# Mutating a minibinder against a phosphoadenosine phosphosulfate reductase family protein

## The starting design

The starting design is a 63-residue, three-helix minibinder set against a phosphoadenosine phosphosulfate reductase family protein from Enterobacterales. All statements about binding come from predictions, and the structures too are computed rather than measured.

Target sequence: MEKTKEPMVVSFSFGKSSAFLCDFLIQNYADQFELYFVFANTGLEHEETLIFGDKCDKLFGLNVVWLEGITSPIPGVGMRHKIVNFETAARNGEPFEQLISVEGIPNVSRQKCSDYLKTQTIRSWMREKGLARRGWSAKTAIGMRADEPERADMDKASTKRYNLVYPLCHWGSFDKQDVNNFWDEMPFNLNIPPPIMATVKRASKRATQSSISSPMSTLSGLRGIGRWNRSTAWSKLSTATHGGVVSAIPIS

Starting binder sequence: MTEEELFRLLHRIRRAIGPSEPLSAAEAREILRELGLSEEDQDRMVAMNGKFEARRAFFARRR

Predicted structure:
Amino acid sequence: MEKTKEPMVVSFSFGKSSAFLCDFLIQNYADQFELYFVFANTGLEHEETLIFGDKCDKLFGLNVVWLEGITSPIPGVGMRHKIVNFETAARNGEPFEQLISVEGIPNVSRQKCSDYLKTQTIRSWMREKGLARRGWSAKTAIGMRADEPERADMDKASTKRYNLVYPLCHWGSFDKQDVNNFWDEMPFNLNIPPPIMATVKRASKRATQSSISSPMSTLSGLRGIGRWNRSTAWSKLSTATHGGVVSAIPIS
Amino acid sequence: MTEEELFRLLHRIRRAIGPSEPLSAAEAREILRELGLSEEDQDRMVAMNGKFEARRAFFARRR
């Protein structure tokens, strides 16, 4: 009798800790949960953060759903959402400014407004997907580390209301060093620009863009195969290798 | 292949197999040979996969 996997929404904020959360869940819990990776764009993110999140999406194979909140000026109309992508994502704070202009919350910090926007945007998407309804919600995983003060407050009403879980904190007891150790082994990382003086020297060397073939084009046919148990995956991988790395391979 | 290309490919293989059973070096090499990777790239991916498996084992002990 077997149950389909329990759904879990992963709030991927495009930061290093939340990216580590994504991989941690894939490598250790993908057989227990149906994982949905979502990013709520406020329009306030550093461009390097968007680049990093997009790279994680491609290299970890997350299929991130990029979301932006839509705030209605009509009383009683709650938060809506739209789906965007790396190219169409707002970069000038448009979703954030829309929220502020409609809600008029002058005594609330920018951080609280930003957190509210992200939370409500993801909840709107979850309702549309049947992952949240009256009396029930799929778990939402938050990438809070074990060493983060006050942010792992499990007693908040929002934690219960939104069925929040904190796997880095509670399932693995991972701290900042654990996250740093993970990223020390990765072939890419979050690129925070150095101070202006160092940037000038690097800018003079950034002229090179080579026309090298992307491995993504070689791997694009892997998407259509879907997920397999080990014996099924092996059988189909073995069959596909005689025809190349294209479409017949279960990995995408 | 670049390290990012190998990383992406390894992730997709591991995602398809799932986390229930470790991917052994022998199984990984057989898959990679079937995919047509050079012996050098096979060695690099086997080493990379070993790091993923070590990390998984470490996580399992902390649960």

The binder rests mainly on its first and third helices. On helix 1, Phe7 lies against the target's Leu59, Phe60, Met186 and Pro187, with the binder's Glu4, Arg8 and His11 nearby. Pro19 and Ser20, in the following loop, meet the target around Asp31. On helix 3, Phe59 sits against the target's Phe20, Phe24 and Phe174, while Arg55 and Arg62 form salt bridges with target Glu185 and Asp178, respectively.

Each round mutates the current lead, initially this design, and is compared with it. Mutation labels always refer to the binder.

## Round 1: F59Y and R63L

The F59Y, R63L variant is predicted to bind about as well as the current lead, which stays in place. Tyr59 keeps the aromatic contacts, reaches the target's Gln27 and Asn28, and hydrogen-bonds to its Asp23. Leu63 trades a hydrogen bond with target Tyr29 for packing against Phe24, Asn28 and Tyr29. The pose shifts, and losses at the binder's Arg14 and Pro19 may offset these gains.

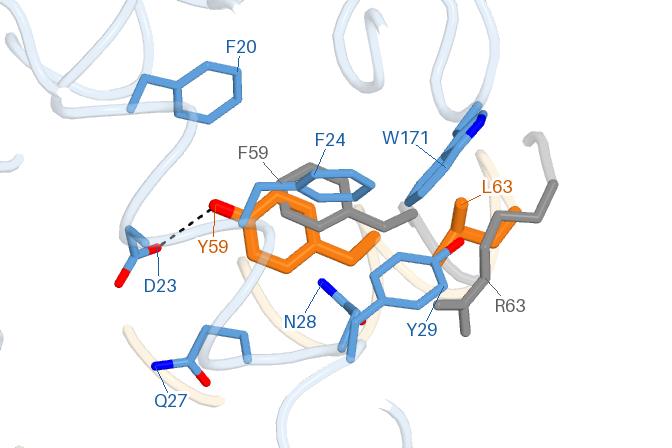
F59Y and R63L near target Phe24, Asn28 and Tyr29, with old side chains gray, new ones orange and target residues blue. Throughout, dashed lines are the polar contacts of just the one model drawn; the text follows the consensus of the predictions, so the two can differ.

## Round 2: A16V and R62S

The predicted effect of A16V with R62S on binding is strongly negative. Val16 gains packing against the target's Leu222 and Ala233. Ser62, however, gives up the arginine's salt bridge to target Asp178, its hydrogen bonds to the Gly172 and Ser173 backbone, and its contact with Phe174. Serine is probably too short to do this work, although neither mutation is tested alone.

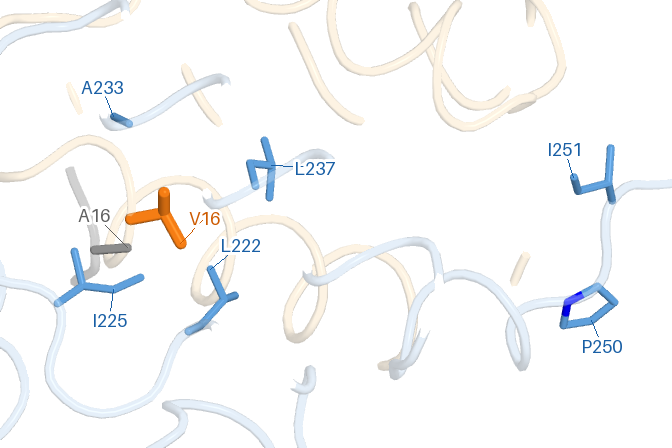
A16V beside target Leu222, Ile225 and Ala233.

## Round 3: F59S and R62N

F59S and R62N are computed to be highly unfavorable for binding. No reliable pose emerges, so only the old contacts can guide an explanation. Serine cannot cover the target's Phe20, Phe24 and Phe174 as a ring does, and asparagine lacks the charge to pair with target Asp178.

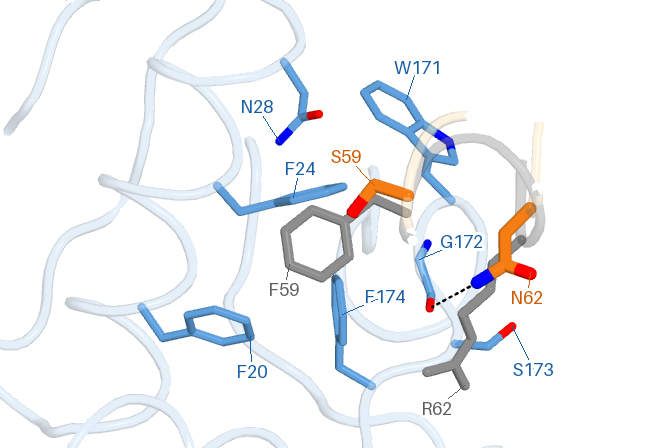
F59S and R62N near target Phe20, Phe24 and Phe174.

## Round 4: E3D, R8A, R14Y and F52N

The variant carrying E3D, R8A, R14Y and F52N is predicted to be far worse, and its placement is uncertain. Ala8 removes a side chain that lay along the target's Lys58 and Leu59 and hydrogen-bonded to the Lys58 backbone. The binder's Arg14 and Phe52 both contacted target Gln27, and Glu3 touched target Pro187. Any of these changes could contribute.

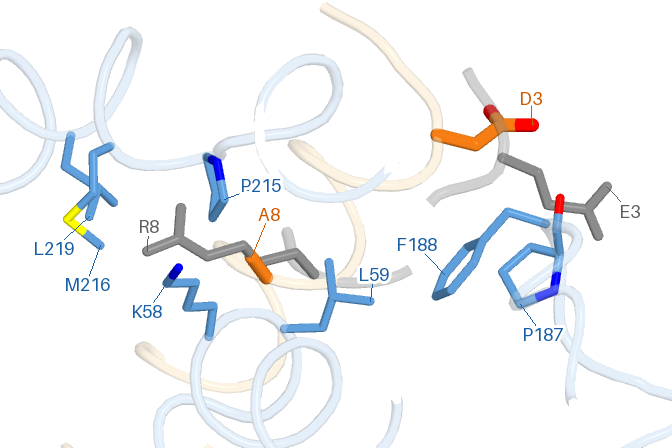
R8A and E3D near target Lys58, Leu59 and Pro187.

## Round 5: E4F, I13L and E30Y

E4F, I13L and E30Y have a large negative effect on predicted binding, leaving no dependable model of the complex. Of the residues replaced, only Glu4 was firmly at the interface, pairing with the target's Lys55 and touching its Leu59 and Pro187. A bulky, uncharged ring may fit poorly there, though the other mutations could disturb the binder itself.

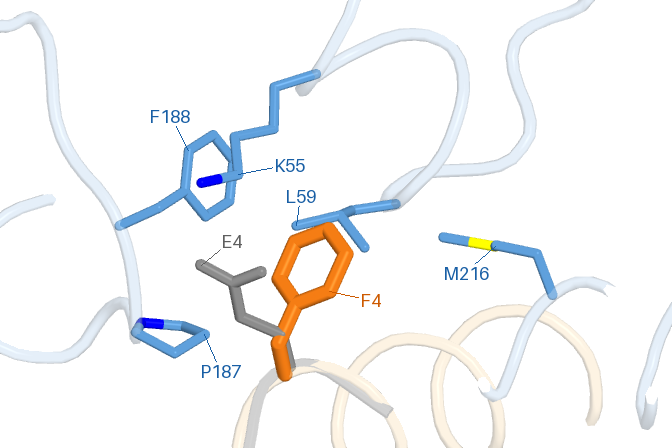
E4F, overlaid on the earlier pose, near target Lys55, Leu59 and Pro187.

## Round 6: E27R, R55T and R63Q

Together, E27R, R55T and R63Q are modelled as very unfavorable for binding, and the pose is unresolved. Threonine cannot reproduce Arg55's salt bridge with target Glu185, and Gln63 replaces a hydrogen-bond partner of target Tyr29. The binder's Glu27 only grazed target Arg230. The individual effects cannot be separated, and the starting design remains the current lead.

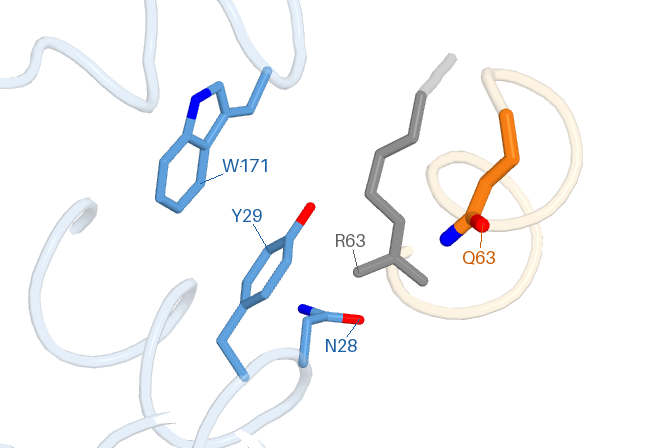
R63Q beside target Asn28, Tyr29 and Trp171.

## Round 7: I17L and E27R

The I17L, E27R variant is predicted to bind better and becomes the current lead. Neither new side chain holds a steady target contact, and the old ones made only glancing ones. As the pose shifts, the binder's Phe59 leaves target Phe20 and Phe174 for Tyr29 and Gly172, and its Arg62 loosens. The contacts do not explain the gain, which may be indirect.

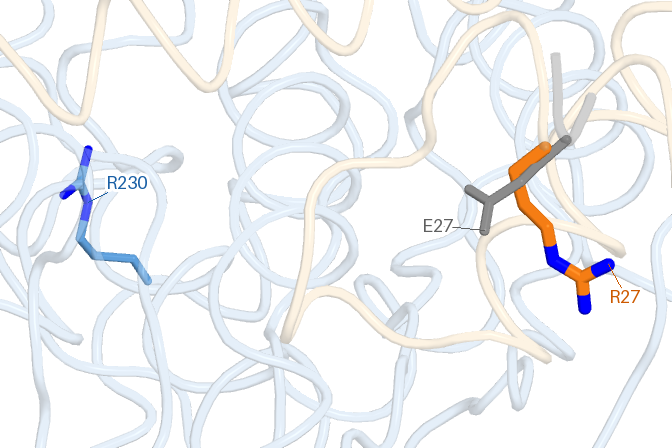
E27R near target Arg230.

## Round 8: E4F, P19E, K51E and R62A

The expected effect of E4F, P19E, K51E and R62A on binding is sharply negative, with no trustworthy pose. Phe4 again removes the charge that paired with target Lys55. Glu19 replaces a proline resting on the target's Asn28, Ala30 and Asp31, and Ala62 removes an already loose contact. Glu19 and Glu51 could be repelled by target Asp31 and Glu185, respectively.

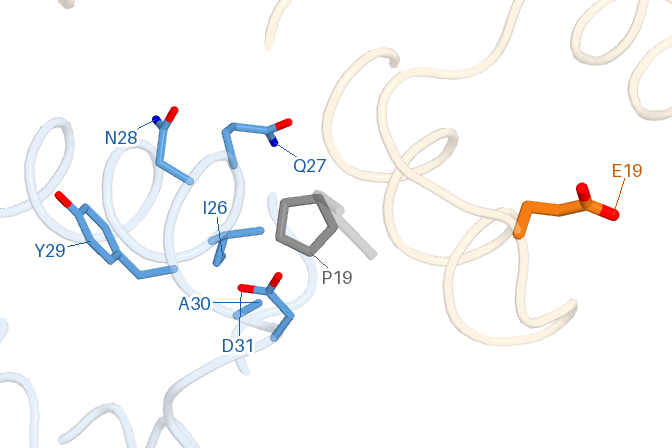
P19E, overlaid on the earlier pose, near target Asn28, Ala30 and Asp31.

## Round 9: F59I and R62K

F59I with R62K is computed to be highly unfavorable for binding, and the binder finds no convincing position. In the current lead, Phe59 lies against target residues including Phe24, Tyr29 and Trp171, while Arg62 only brushes the Gly172 to Phe174 stretch. The mutations preserve hydrophobicity and charge, which suggests that shape matters too: isoleucine has no flat ring, and lysine has fewer hydrogen-bond donors than arginine.

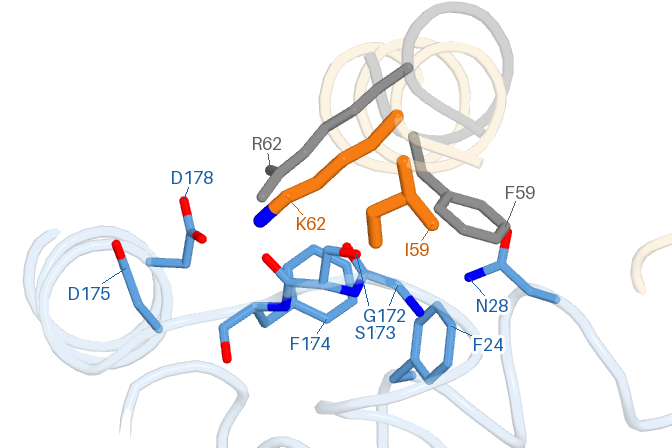
F59I and R62K, overlaid on the earlier pose, near target Phe24, Phe174 and Asp178.

## Round 10: S20R, F58V, F59Y and R63L

The combination of S20R, F58V, F59Y and R63L is predicted to be beneficial and becomes the current lead. Where serine skimmed target Asp31, Arg20 forms a salt bridge, and it also hydrogen-bonds to the target backbone at Gln27 and Asn28. Tyr59 regains target Phe20 and Phe174. Leu63 meets target Phe24, Asn28, Tyr29 and Trp171, where arginine had lost its hold. Val58 has no steady target contact.

F59Y and R63L were neutral in round 1, so Arg20 is a plausible source of the gain, but Val58 and the changed background may also matter.

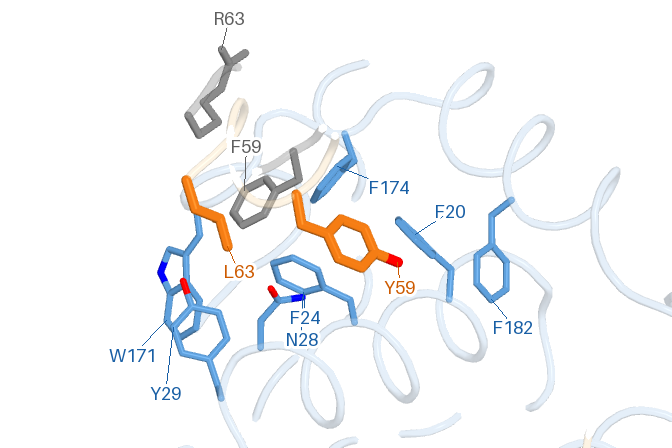
F59Y and R63L near target Phe24, Tyr29 and Phe174, with the old binder overlaid on the new pose.

## Round 11: R14Y and R55T

The predicted effect of R14Y and R55T on binding is strongly negative. Tyr14 only grazes target Gln27, replacing an arginine that no longer had a steady contact. Thr55 stays against target Phe182 but loses the salt bridge to Glu185. The pose shifts, and the binder's Pro19 slips off target Ala30 and Asp31. Leaving Glu185 unpaired may be part of the cost.

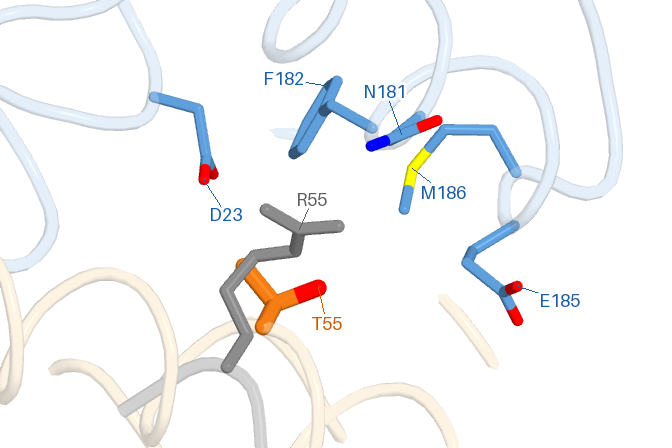
R55T beside target Phe182 and Glu185.

## Round 12: H11Q, A54R and R55T

H11Q, A54R and R55T are modelled as favorable for binding, and this variant becomes the current lead. Gln11 stays against target Phe60 but loses histidine's hydrogen bond to Asp23. Thr55 again touches target Phe182, and now Arg54 supplies the salt bridge to Glu185. In the shifted pose, the binder's Lys51 also hydrogen-bonds to the target backbone at Asn181 and Phe182.

Compared with rounds 6 and 11, this suggests that Thr55 is acceptable when a neighbor takes over its predecessor's charge, although the accompanying mutations differ too.

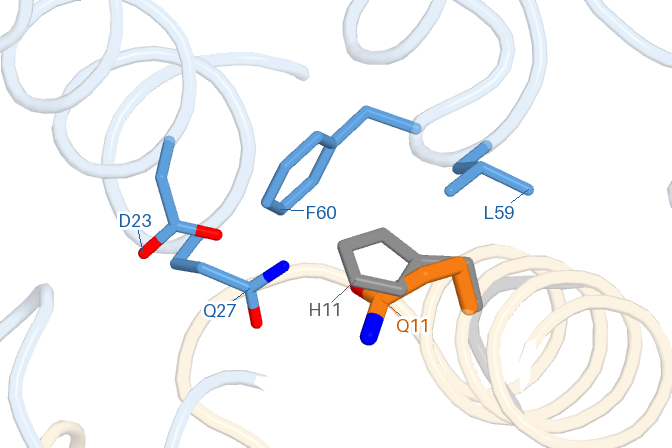
H11Q near target Asp23 and Phe60, with the old binder overlaid on the new pose.

## Round 13: R8V, Y59R and R62Y

The R8V, Y59R, R62Y variant is predicted to bind far worse. Val8 keeps target Leu59 but loses Lys58. Arg59 takes over much of Arg62's role at target Gly172, Phe174 and Asp178, while Tyr62 makes no lasting contact. The salt bridge survives, but position 59 abandons target Phe20, Asp23 and Phe24, so moving this charge probably comes at the expense of aromatic packing.

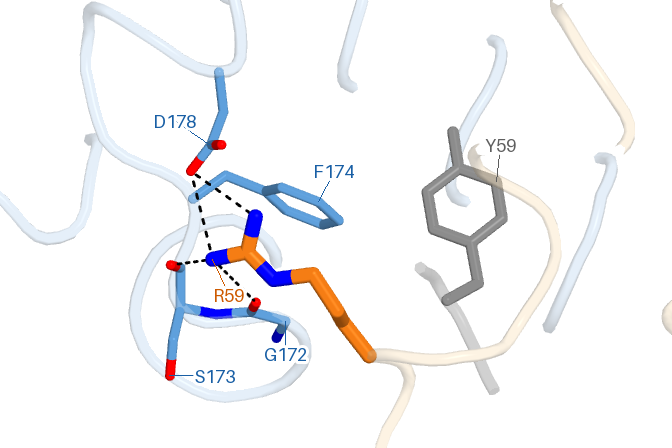
Y59R near target Gly172, Phe174 and Asp178, with the old binder overlaid on the new pose.

## Round 14: F7V, I13M, E30A and Y59P

F7V, I13M, E30A and Y59P have a large negative effect on computed binding, and no reliable pose results. Valine is probably too small for the target patch of Leu59, Phe60, Met186, Pro187 and Phe188 that Phe7 covers. Pro59 removes another aromatic contact and may distort helix 3. Binder positions 13 and 30 had no steady target partners.

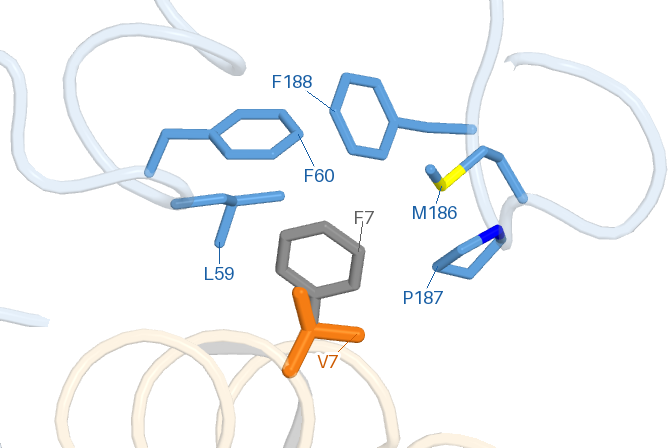
F7V, overlaid on the earlier pose, near target Leu59, Phe60 and Pro187.

## Round 15: E3L, E4A, R12M and R14E

E3L, E4A, R12M and R14E are expected to be very unfavorable for binding, and the placement is uncertain. The binder's Glu3 and Glu4 touched target Pro187 and Leu59, respectively, while its two arginines contributed little directly. These modest contacts do not account for so large a drop; altered charges along helix 1 may play a part.

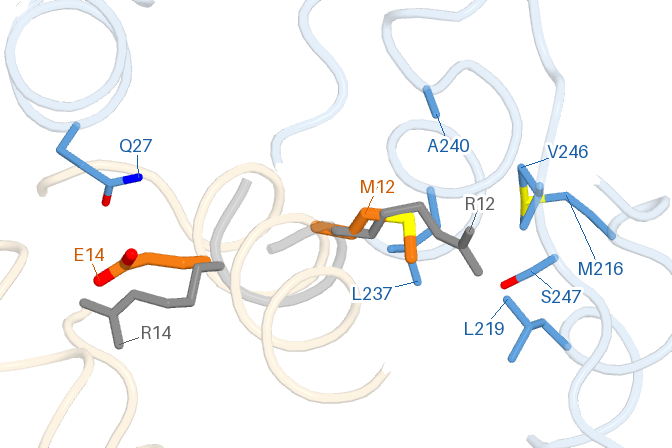
R12M and R14E, overlaid on the earlier pose, with target Gln27, Met216 and Leu219.

## Round 16: Q11S, R20Y, I31M and Y59V

The variant with Q11S, R20Y, I31M and Y59V is predicted to be far worse, with no dependable pose. Tyr20 cannot form a salt bridge with target Asp31, Val59 lacks both the ring and the hydroxyl of tyrosine, and Ser11 may fall short of target Phe60. The binder's Ile31 had no steady contact. Several losses probably add together.

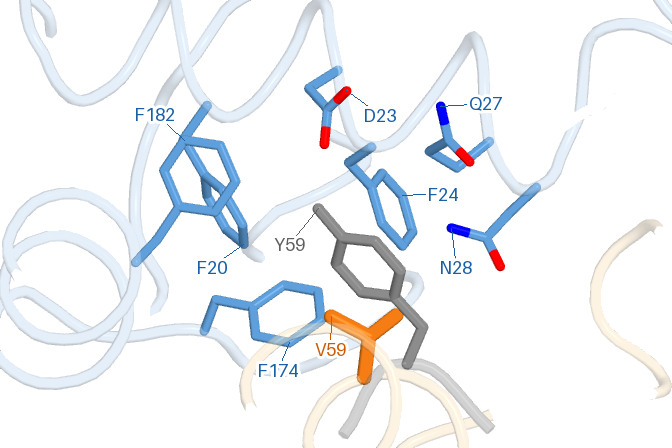
Y59V near target Phe20, Asp23, Phe24 and Phe174.

## The final design

The best design is the lead from round 12, carrying H11Q, I17L, S20R, E27R, A54R, R55T, F58V, F59Y and R63L. It is predicted to bind far better than the start, with a confidently modelled interface.

Final binder sequence: MTEEELFRLLQRIRRALGPREPLSAARAREILRELGLSEEDQDRMVAMNGKFERTRAVYARRL

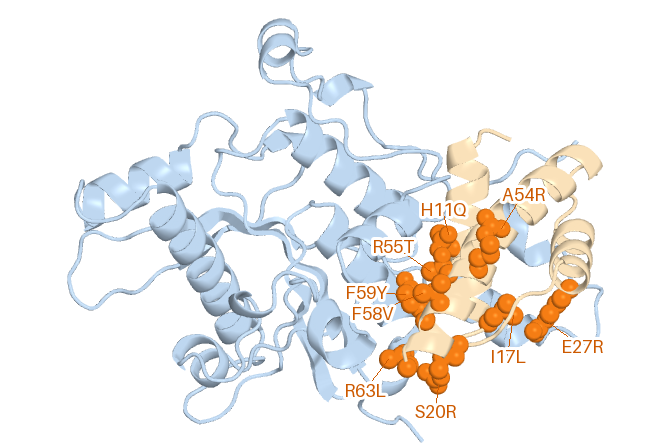
The final complex, with the target pale blue, the binder pale orange and side chains that differ from the start shown as orange spheres.

## What this target wants from a binder

The predictions favor aromatic side chains on two hydrophobic patches. The binder's Phe7 covers target Leu59, Phe60 and Met186 to Phe188, with Phe52 alongside. Tyr59 lies against target Phe20, Phe24 and Phe174 and hydrogen-bonds to Asp23, while Leu63 extends the packing to target Tyr29. Phenylalanine also serves at binder position 59.

Around these patches, the models favor long, positively charged side chains: Arg20 for target Asp31, Arg54 or Arg55 for target Glu185, and Arg62 for target Asp178 and the nearby backbone.

The changes to avoid, on these predictions, are shrinking Phe7, removing the ring at position 59, replacing Arg62 even with lysine, and leaving target Glu185 without a partner. Variants replacing the binder's Glu4 or Arg14 also fare badly, for less clear reasons. Since every mutation is tested alongside others, these preferences remain inferences from combinations.